# Tuning a minibinder against sirohydrochlorin cobaltochelatase

The target is sirohydrochlorin cobaltochelatase from Planctomycetota, possibly just one domain of it.

Target sequence: MTTDPTVGVVLVDHGSRREESNAMLLEVAAMFAQSSPYTIIEPAHMELAEPTLQTAFDRCIARGAEQIVVHPYFLLPGNHSREDIPRLAAEAAARRPDVPYVVTEPLGLHPLLGQVIRDRIAAALAENS

Starting minibinder: SEKAALRRAARILNERFGLDASVFGIDKLPEDENPSMRRQFLILGRVLARRAGVPFDESDFEQ

Structure prediction before any mutation:
């Protein structure tokens, strides 16, 4: 009987010079933890802010992750999600080649995002009534 | 210590805003990363307080 490896999840966005925007990724991570089976979740920024993708990898491993899943927290695929994030993830992983990793698709086209859009529209219309 | 200050910051986020900072595994965080994480928690607390329209004493996160 094999045991499933402990998963570390890295949520990575572009990063911003606005510290408040970067802090909201922590809020996203906490929300995701409440509704998922993953217990190791680390935020990361591609650039402009700490933690970097390398730091998030290191934190996951320090917390006991045996494999890492990198999710680009971007609305749509683009050069960052298709090229930059995979390259930065490979660079971070090179320090611990014994820990496998994968990079997922970004949020992209997904039916649940349609419901988020409807909720935002309804709230705005209600505020103006 | 830095770890104690980080734990205090996490407690404040939970008690004041209901944000469960335990998800970030702060007891297992490398010691040299404690100040960076505490700074992130400070900024998050500032955002949450502004959103809620309540006062926020940043000195609670520096001690």

All structures and binding effects here, however plausible, are computed predictions rather than measurements.

## The binder's second helix and the loop before it

The binder's Phe41 rests against target Leu26. Is the effect of F41M on predicted affinity positive, negative, or null? Negative. Met41 makes no steady contact, and binder Phe24 loses target Ala29, so the rigid ring may help organize this hydrophobic patch. The starting design remains the reference, the best design so far, on which each candidate is built.

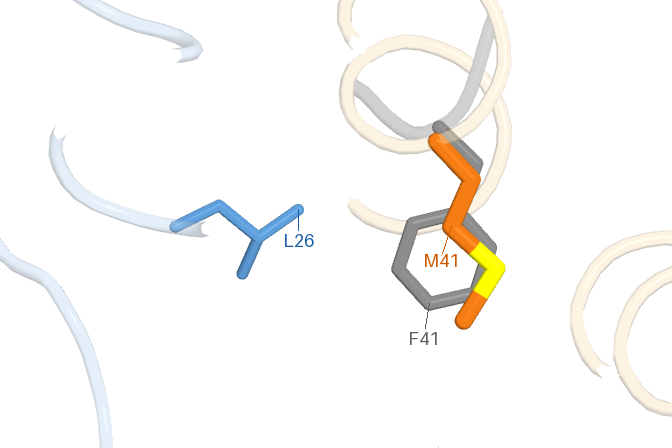
F41M beside target Leu26, with the old side chain gray, the new one orange and target residues blue. Each close-up shows one of several predicted models, with close polar atoms joined by dashes; the discussion ignores those that don't recur across predictions.

Binder Phe24 lies against target Leu26, Ala29 and Pro43, while Arg46 and Leu48 graze target Glu19 and Glu27, respectively. Do F24Y, R46Y and L48R improve recognition? No, predicted recognition worsens sharply, and no reliable pose emerges. Burying a hydroxyl at position 24 may be costly, though any of the three could be responsible.

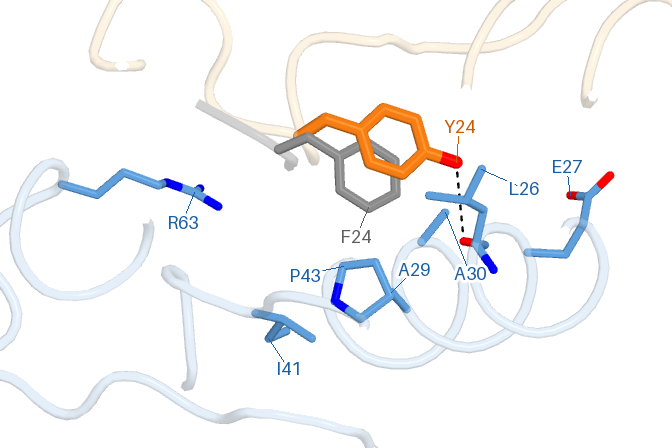
F24Y among target Leu26, Ala29 and Pro43.

Binder Met37 leans on target Arg59. Is M37L harmful or helpful to the modelled complex? Helpful. Leu37 keeps that contact, and binder Leu29 gains one with target Arg63. The less flexible leucine may help settle the neighboring loop. M37L joins the reference.

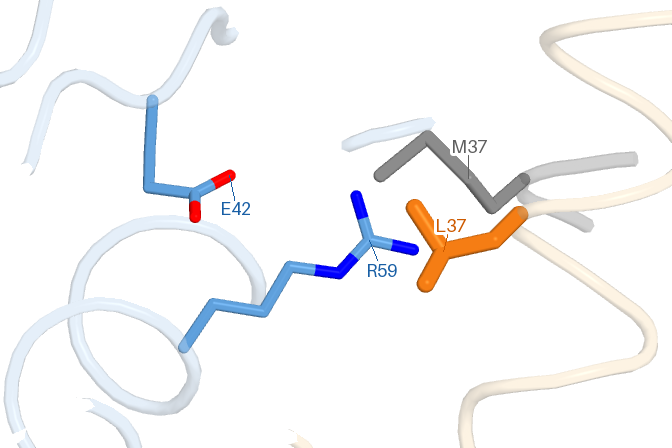
M37L near target Glu42 and Arg59.

That leucine sits against target Arg59, while binder Arg50 forms salt bridges with target Glu19 and Glu20, and Arg51 with target Glu27. Are L37W, R50K and R51H a gain, a loss, or a wash? A large predicted loss, with no dependable pose. Tryptophan may be too bulky, and mostly uncharged histidine is a poor stand-in for arginine.

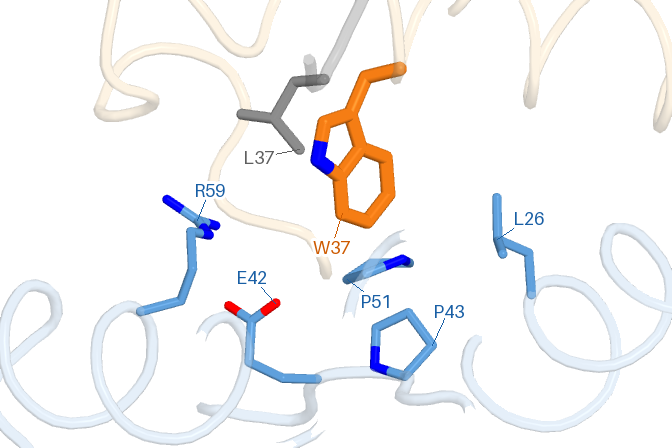
L37W near target Pro43, Pro51 and Arg59.

Binder Val23 touches target Ala30 and Ala33, and its backbone hydrogen-bonds to target Arg63. Binder Leu44 covers target Ala23, Leu26 and Glu27. Weaker or stronger with V23M and L44Y? Much weaker, by prediction. Met23 keeps the hydrogen bond but trades Ala33 for target Ala29, and Tyr44 loses Glu27. The binder's Leu48 and Arg51 gain contacts while its Leu19 and Phe24 lose some, suggesting that the larger side chains shift the fit.

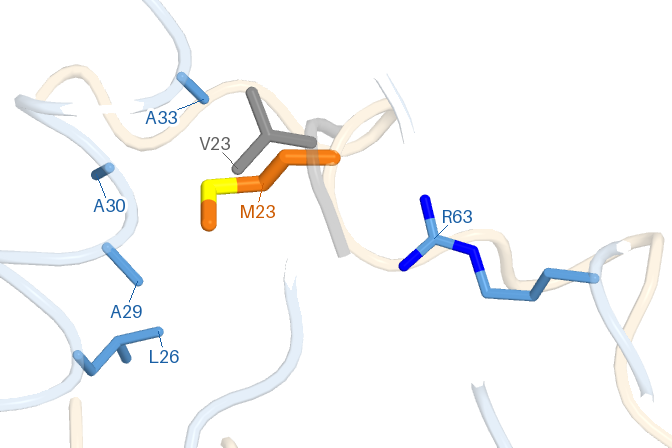
V23M beside target Ala29, Ala30, Ala33 and Arg63.

Near Val23 and its target alanines, binder Lys28 lies along target Arg63, while Arg50 pairs with target Glu19 and Glu20. Is the expected effect of V23L, K28Y and R50Q positive, negative, or null? Strongly negative, leaving the binder's placement uncertain. Glutamine cannot form salt bridges, and the bigger loop residues may add crowding.

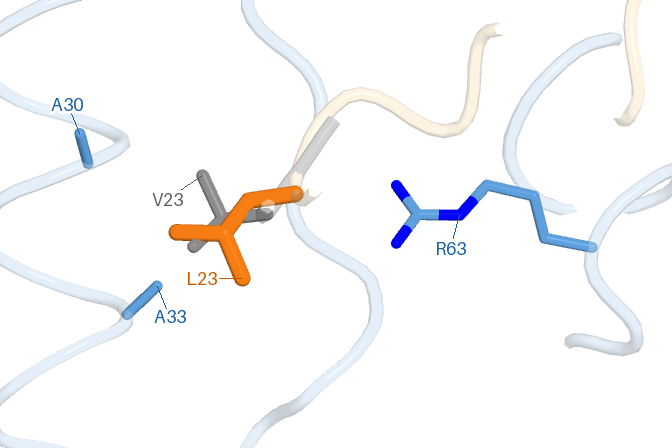
V23L near target Ala30, Ala33 and Arg63.

Binder Gly25 only brushes target Arg63, whereas Arg50 holds its target glutamates. Do G25E and R50F improve recognition? No, predicted recognition is far poorer, with no convincing pose. The loop may need glycine's flexibility, and phenylalanine offers the acidic patch no charge.

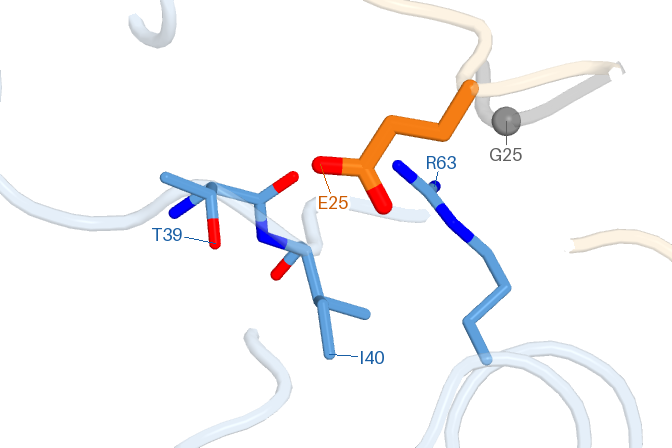
G25E laid onto the reference pose, near target Thr39, Ile40 and Arg63.

## Around the middle of the second helix

Binder Gln40 contacts target Pro51 and hydrogen-bonds to target Arg59. Is Q40T harmful or helpful? Harmful to the predicted complex. Thr40 touches target Leu26 instead, probably because it is too short to reach the old partners.

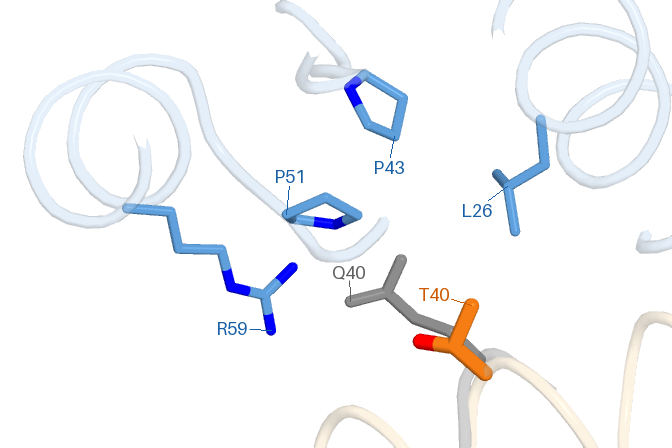
Q40T among target Leu26, Pro51 and Arg59.

Binder Ile43 rests on target Glu19, and Leu48 skims target Glu27. Quick check on I43V with L48F: gain, loss, or wash? A predicted wash. Val43 retains Glu19 and Phe48 meets Glu27 more fully, but nonpolar contact with a charged residue may be worth little. Neither substitution is kept.

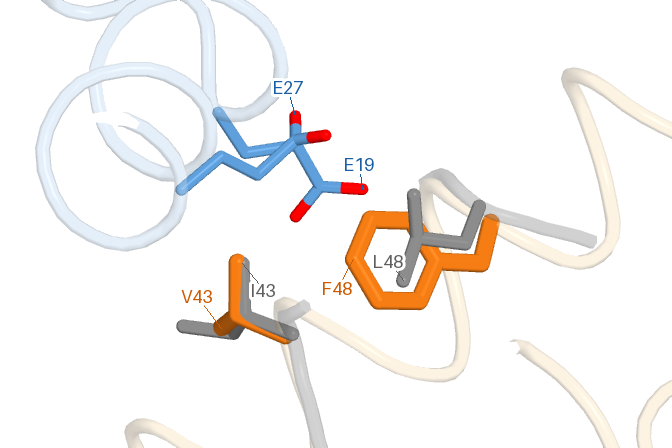
I43V and L48F with target Glu19 and Glu27.

Binder Leu19 touches target Glu27 and Ala30, and Gln40 reaches target Pro51 and Arg59. Weaker or stronger with L19V and Q40E? Predicted binding is stronger, and both enter the reference. Val19 hardly reaches its partners, while Glu40 keeps Pro51 and forms a salt bridge with Arg59. Adding charge at glutamine's length is a plausible explanation, though the two substitutions are not tested separately.

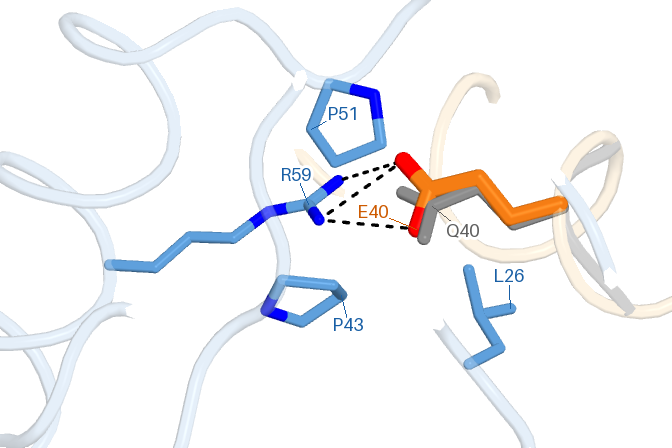
Q40E beside target Pro51 and Arg59.

Binder Val19 now grazes target Glu27 and Ala30, Ile43 meets target Glu19, and Leu44 spans target Ala23, Leu26 and Glu27. Is the effect of V19L, I43V and L44A on computed affinity positive, negative, or null? About null, so the reference stands. Leu19 regains Glu27, Val43 holds Glu19, and Ala44 only skims Ala23 and Leu26. Binder Phe41 picks up Leu26, perhaps offsetting the lost packing.

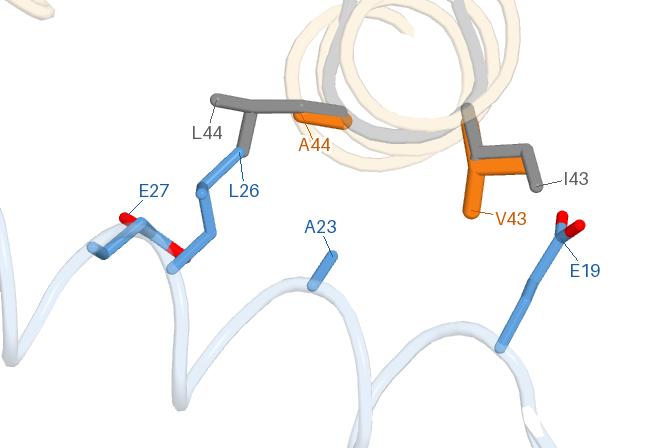
L44A and I43V facing target Glu19, Ala23, Leu26 and Glu27.

## Across the loop and the helix face

Binder Lys28 contacts target Arg63, Leu37 now just brushes target Arg59, and Arg50 bridges target Glu19 and Glu20. Do K28I, L37M and R50M improve recognition? No, modelled recognition worsens. Ile28 and Met37 preserve their contacts and binder Pro30 gains target Ala62, but Met50 has no steady partner. The missing salt bridges are the likeliest cost.

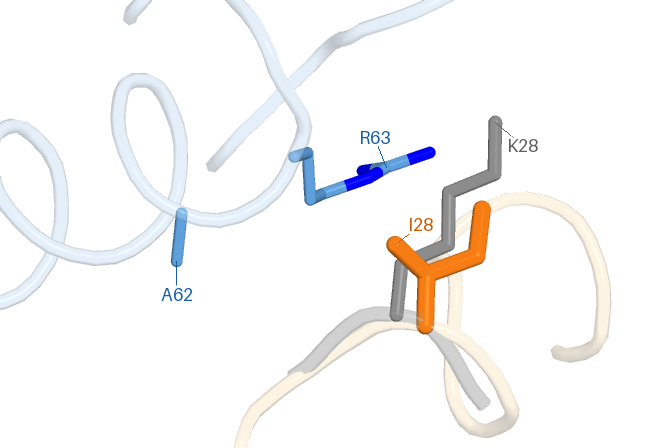
K28I beside target Ala62 and Arg63.

Binder Val23 sits on target Ala30 and Ala33, and Leu44 on target Ala23, Leu26 and Glu27. Are V23Y and L44E harmful or helpful? Very harmful in the prediction, which yields no trustworthy pose. Tyrosine may overfill valine's space, and Glu44 would bring negative charge close to Glu27.

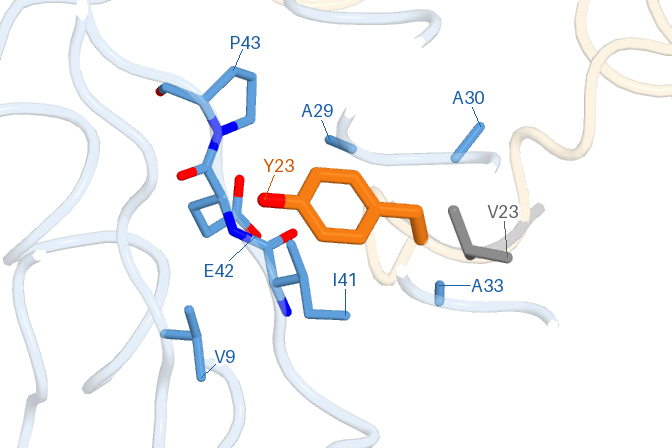
V23Y laid onto the reference pose, near target Ala29, Ala30 and Ala33.

Binder Leu44 covers that same patch, while Arg46 now forms a salt bridge with target Glu19. Gain, loss, or wash for L44F with R46H? A heavy predicted loss, without a reliable pose. As with tyrosine earlier, a ring may not fit at position 44, and histidine probably gives up the salt bridge.

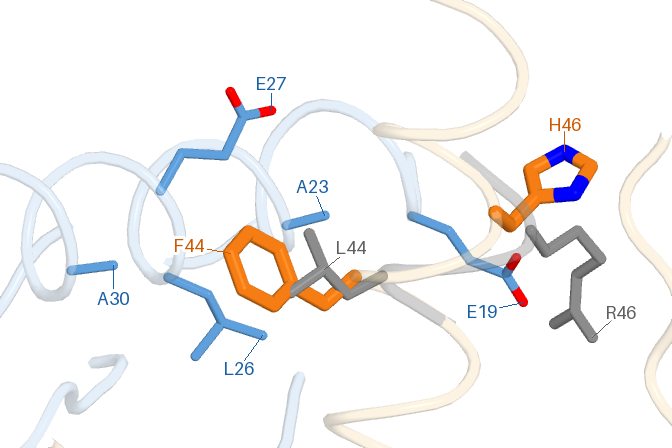
L44F and R46H near target Glu19, Ala23, Leu26 and Glu27.

Binder Leu29 nestles against target Arg59 and Arg63, Leu37 grazes Arg59, and binder Gly45 has no steady target contact. Weaker or stronger with L29I, L37E and G45I? Far weaker, as computed, with no settled placement. The contacts do not reveal why, although a bulky replacement for glycine could disturb the binder's own fold.

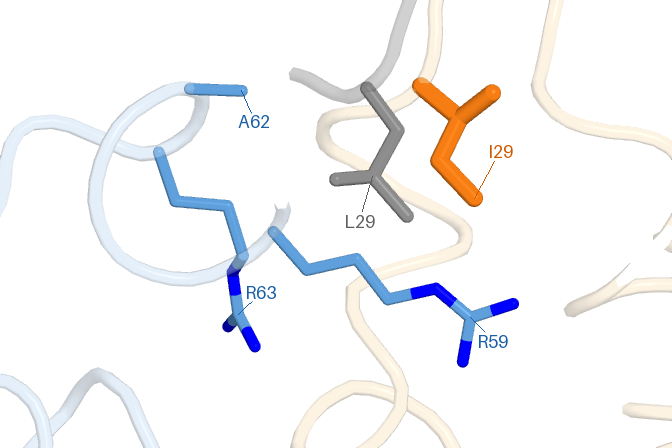
L29I laid onto the reference pose, by target Arg59, Ala62 and Arg63.

Binder Val23 faces the target alanines, and Arg51 pairs with target Glu27. Is the predicted effect of V23D and R51W positive, negative, or null? Strongly negative, and no credible pose results. Aspartate would put charge on a nonpolar patch, while tryptophan cannot keep the salt bridge. Either could explain it.

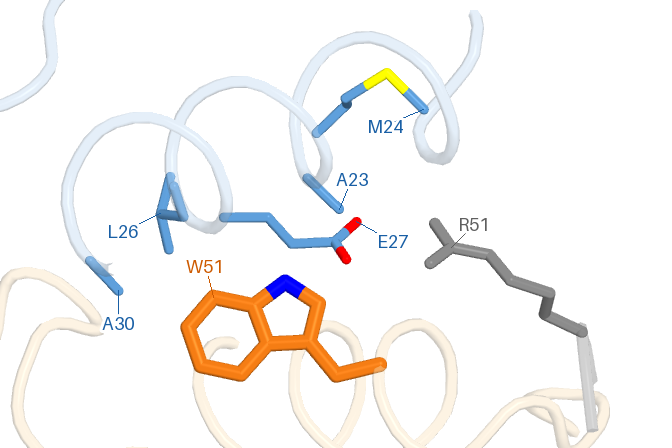
R51W laid onto the reference pose, near target Ala23, Met24 and Glu27.

## The rim and beyond

Binder Asp20 lightly touches target Ala30 and Gln34, binder Asn34 has no steady target partner, and Ile43 rests on target Glu19. Do D20N, N34L and I43S improve recognition? Yes, predicted recognition improves, and all three are kept. Asn20 settles against Gln34, and Ser43 adds a hydrogen bond to Glu19. Leu34 stays off the target, and binder Phe24 loses target Pro43. Better matching of polar residues may explain the gain, but no single substitution can be credited.

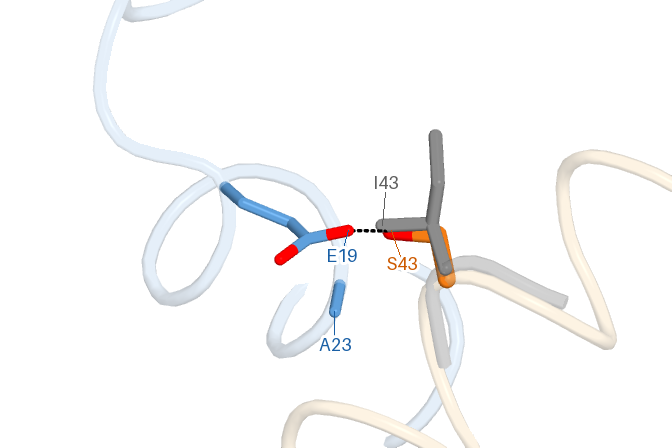
I43S beside target Glu19 and Ala23.

Lys3, in the binder's first helix, makes no lasting target contact. Is K3R harmful or helpful? Neither; the prediction is roughly neutral, and the reference stays. Binder Phe24 regains target Pro43, but Arg3 also lies away from the target, where swapping like charges probably matters little.

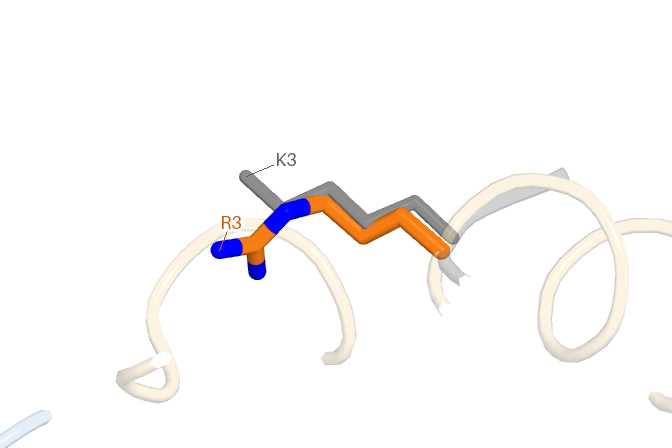
K3R, with no target residue close enough to draw.

## What this target wants

The best design overall carries L19V, D20N, N34L, M37L, Q40E and I43S. It is predicted to bind far better than the start, with a confidently modelled interface.

Final sequence: SEKAALRRAARILNERFGVNASVFGIDKLPEDELPSLRREFLSLGRVLARRAGVPFDESDFEQ

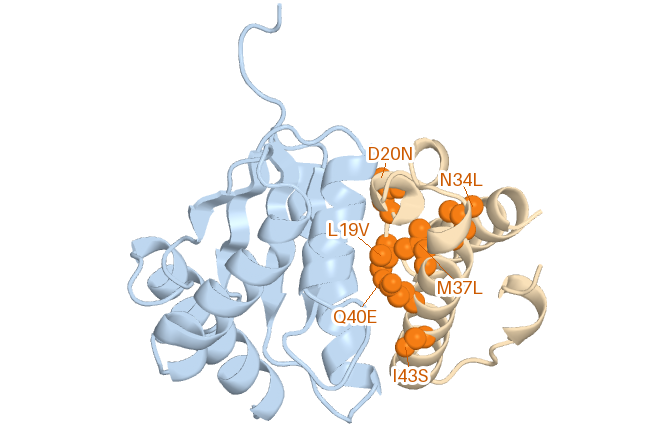
The final complex, with the target pale blue, the binder pale orange and side chains changed from the start as orange spheres.

The predictions favor a hydrophobic center flanked by complementary charges. Binder Val23, Phe24 and Leu44 cover the target's Ala23, Leu26, Ala29, Ala30 and Ala33, with binder Val47 alongside. Phenylalanine at binder position 41 and leucine at 37 each beat methionine in single substitutions.

On one flank, target Glu19 and Glu27 favor arginines at binder positions 46, 50 and 51, joined by a hydrogen bond from Ser43. On the other, target Arg59 pairs with binder Glu33 and Glu40 and hydrogen-bonds to binder Ser36. Target Arg63 meets the binder's Lys28, Leu29 and Val23 backbone.

The predictions argue against shortening position 40 to threonine. They also disfavor replacing the three binder arginines, enlarging or charging position 23, and putting a ring or an acid at 44, where alanine is tolerated in one combination. Those last warnings come from candidates with several substitutions, so they are patterns rather than isolated effects.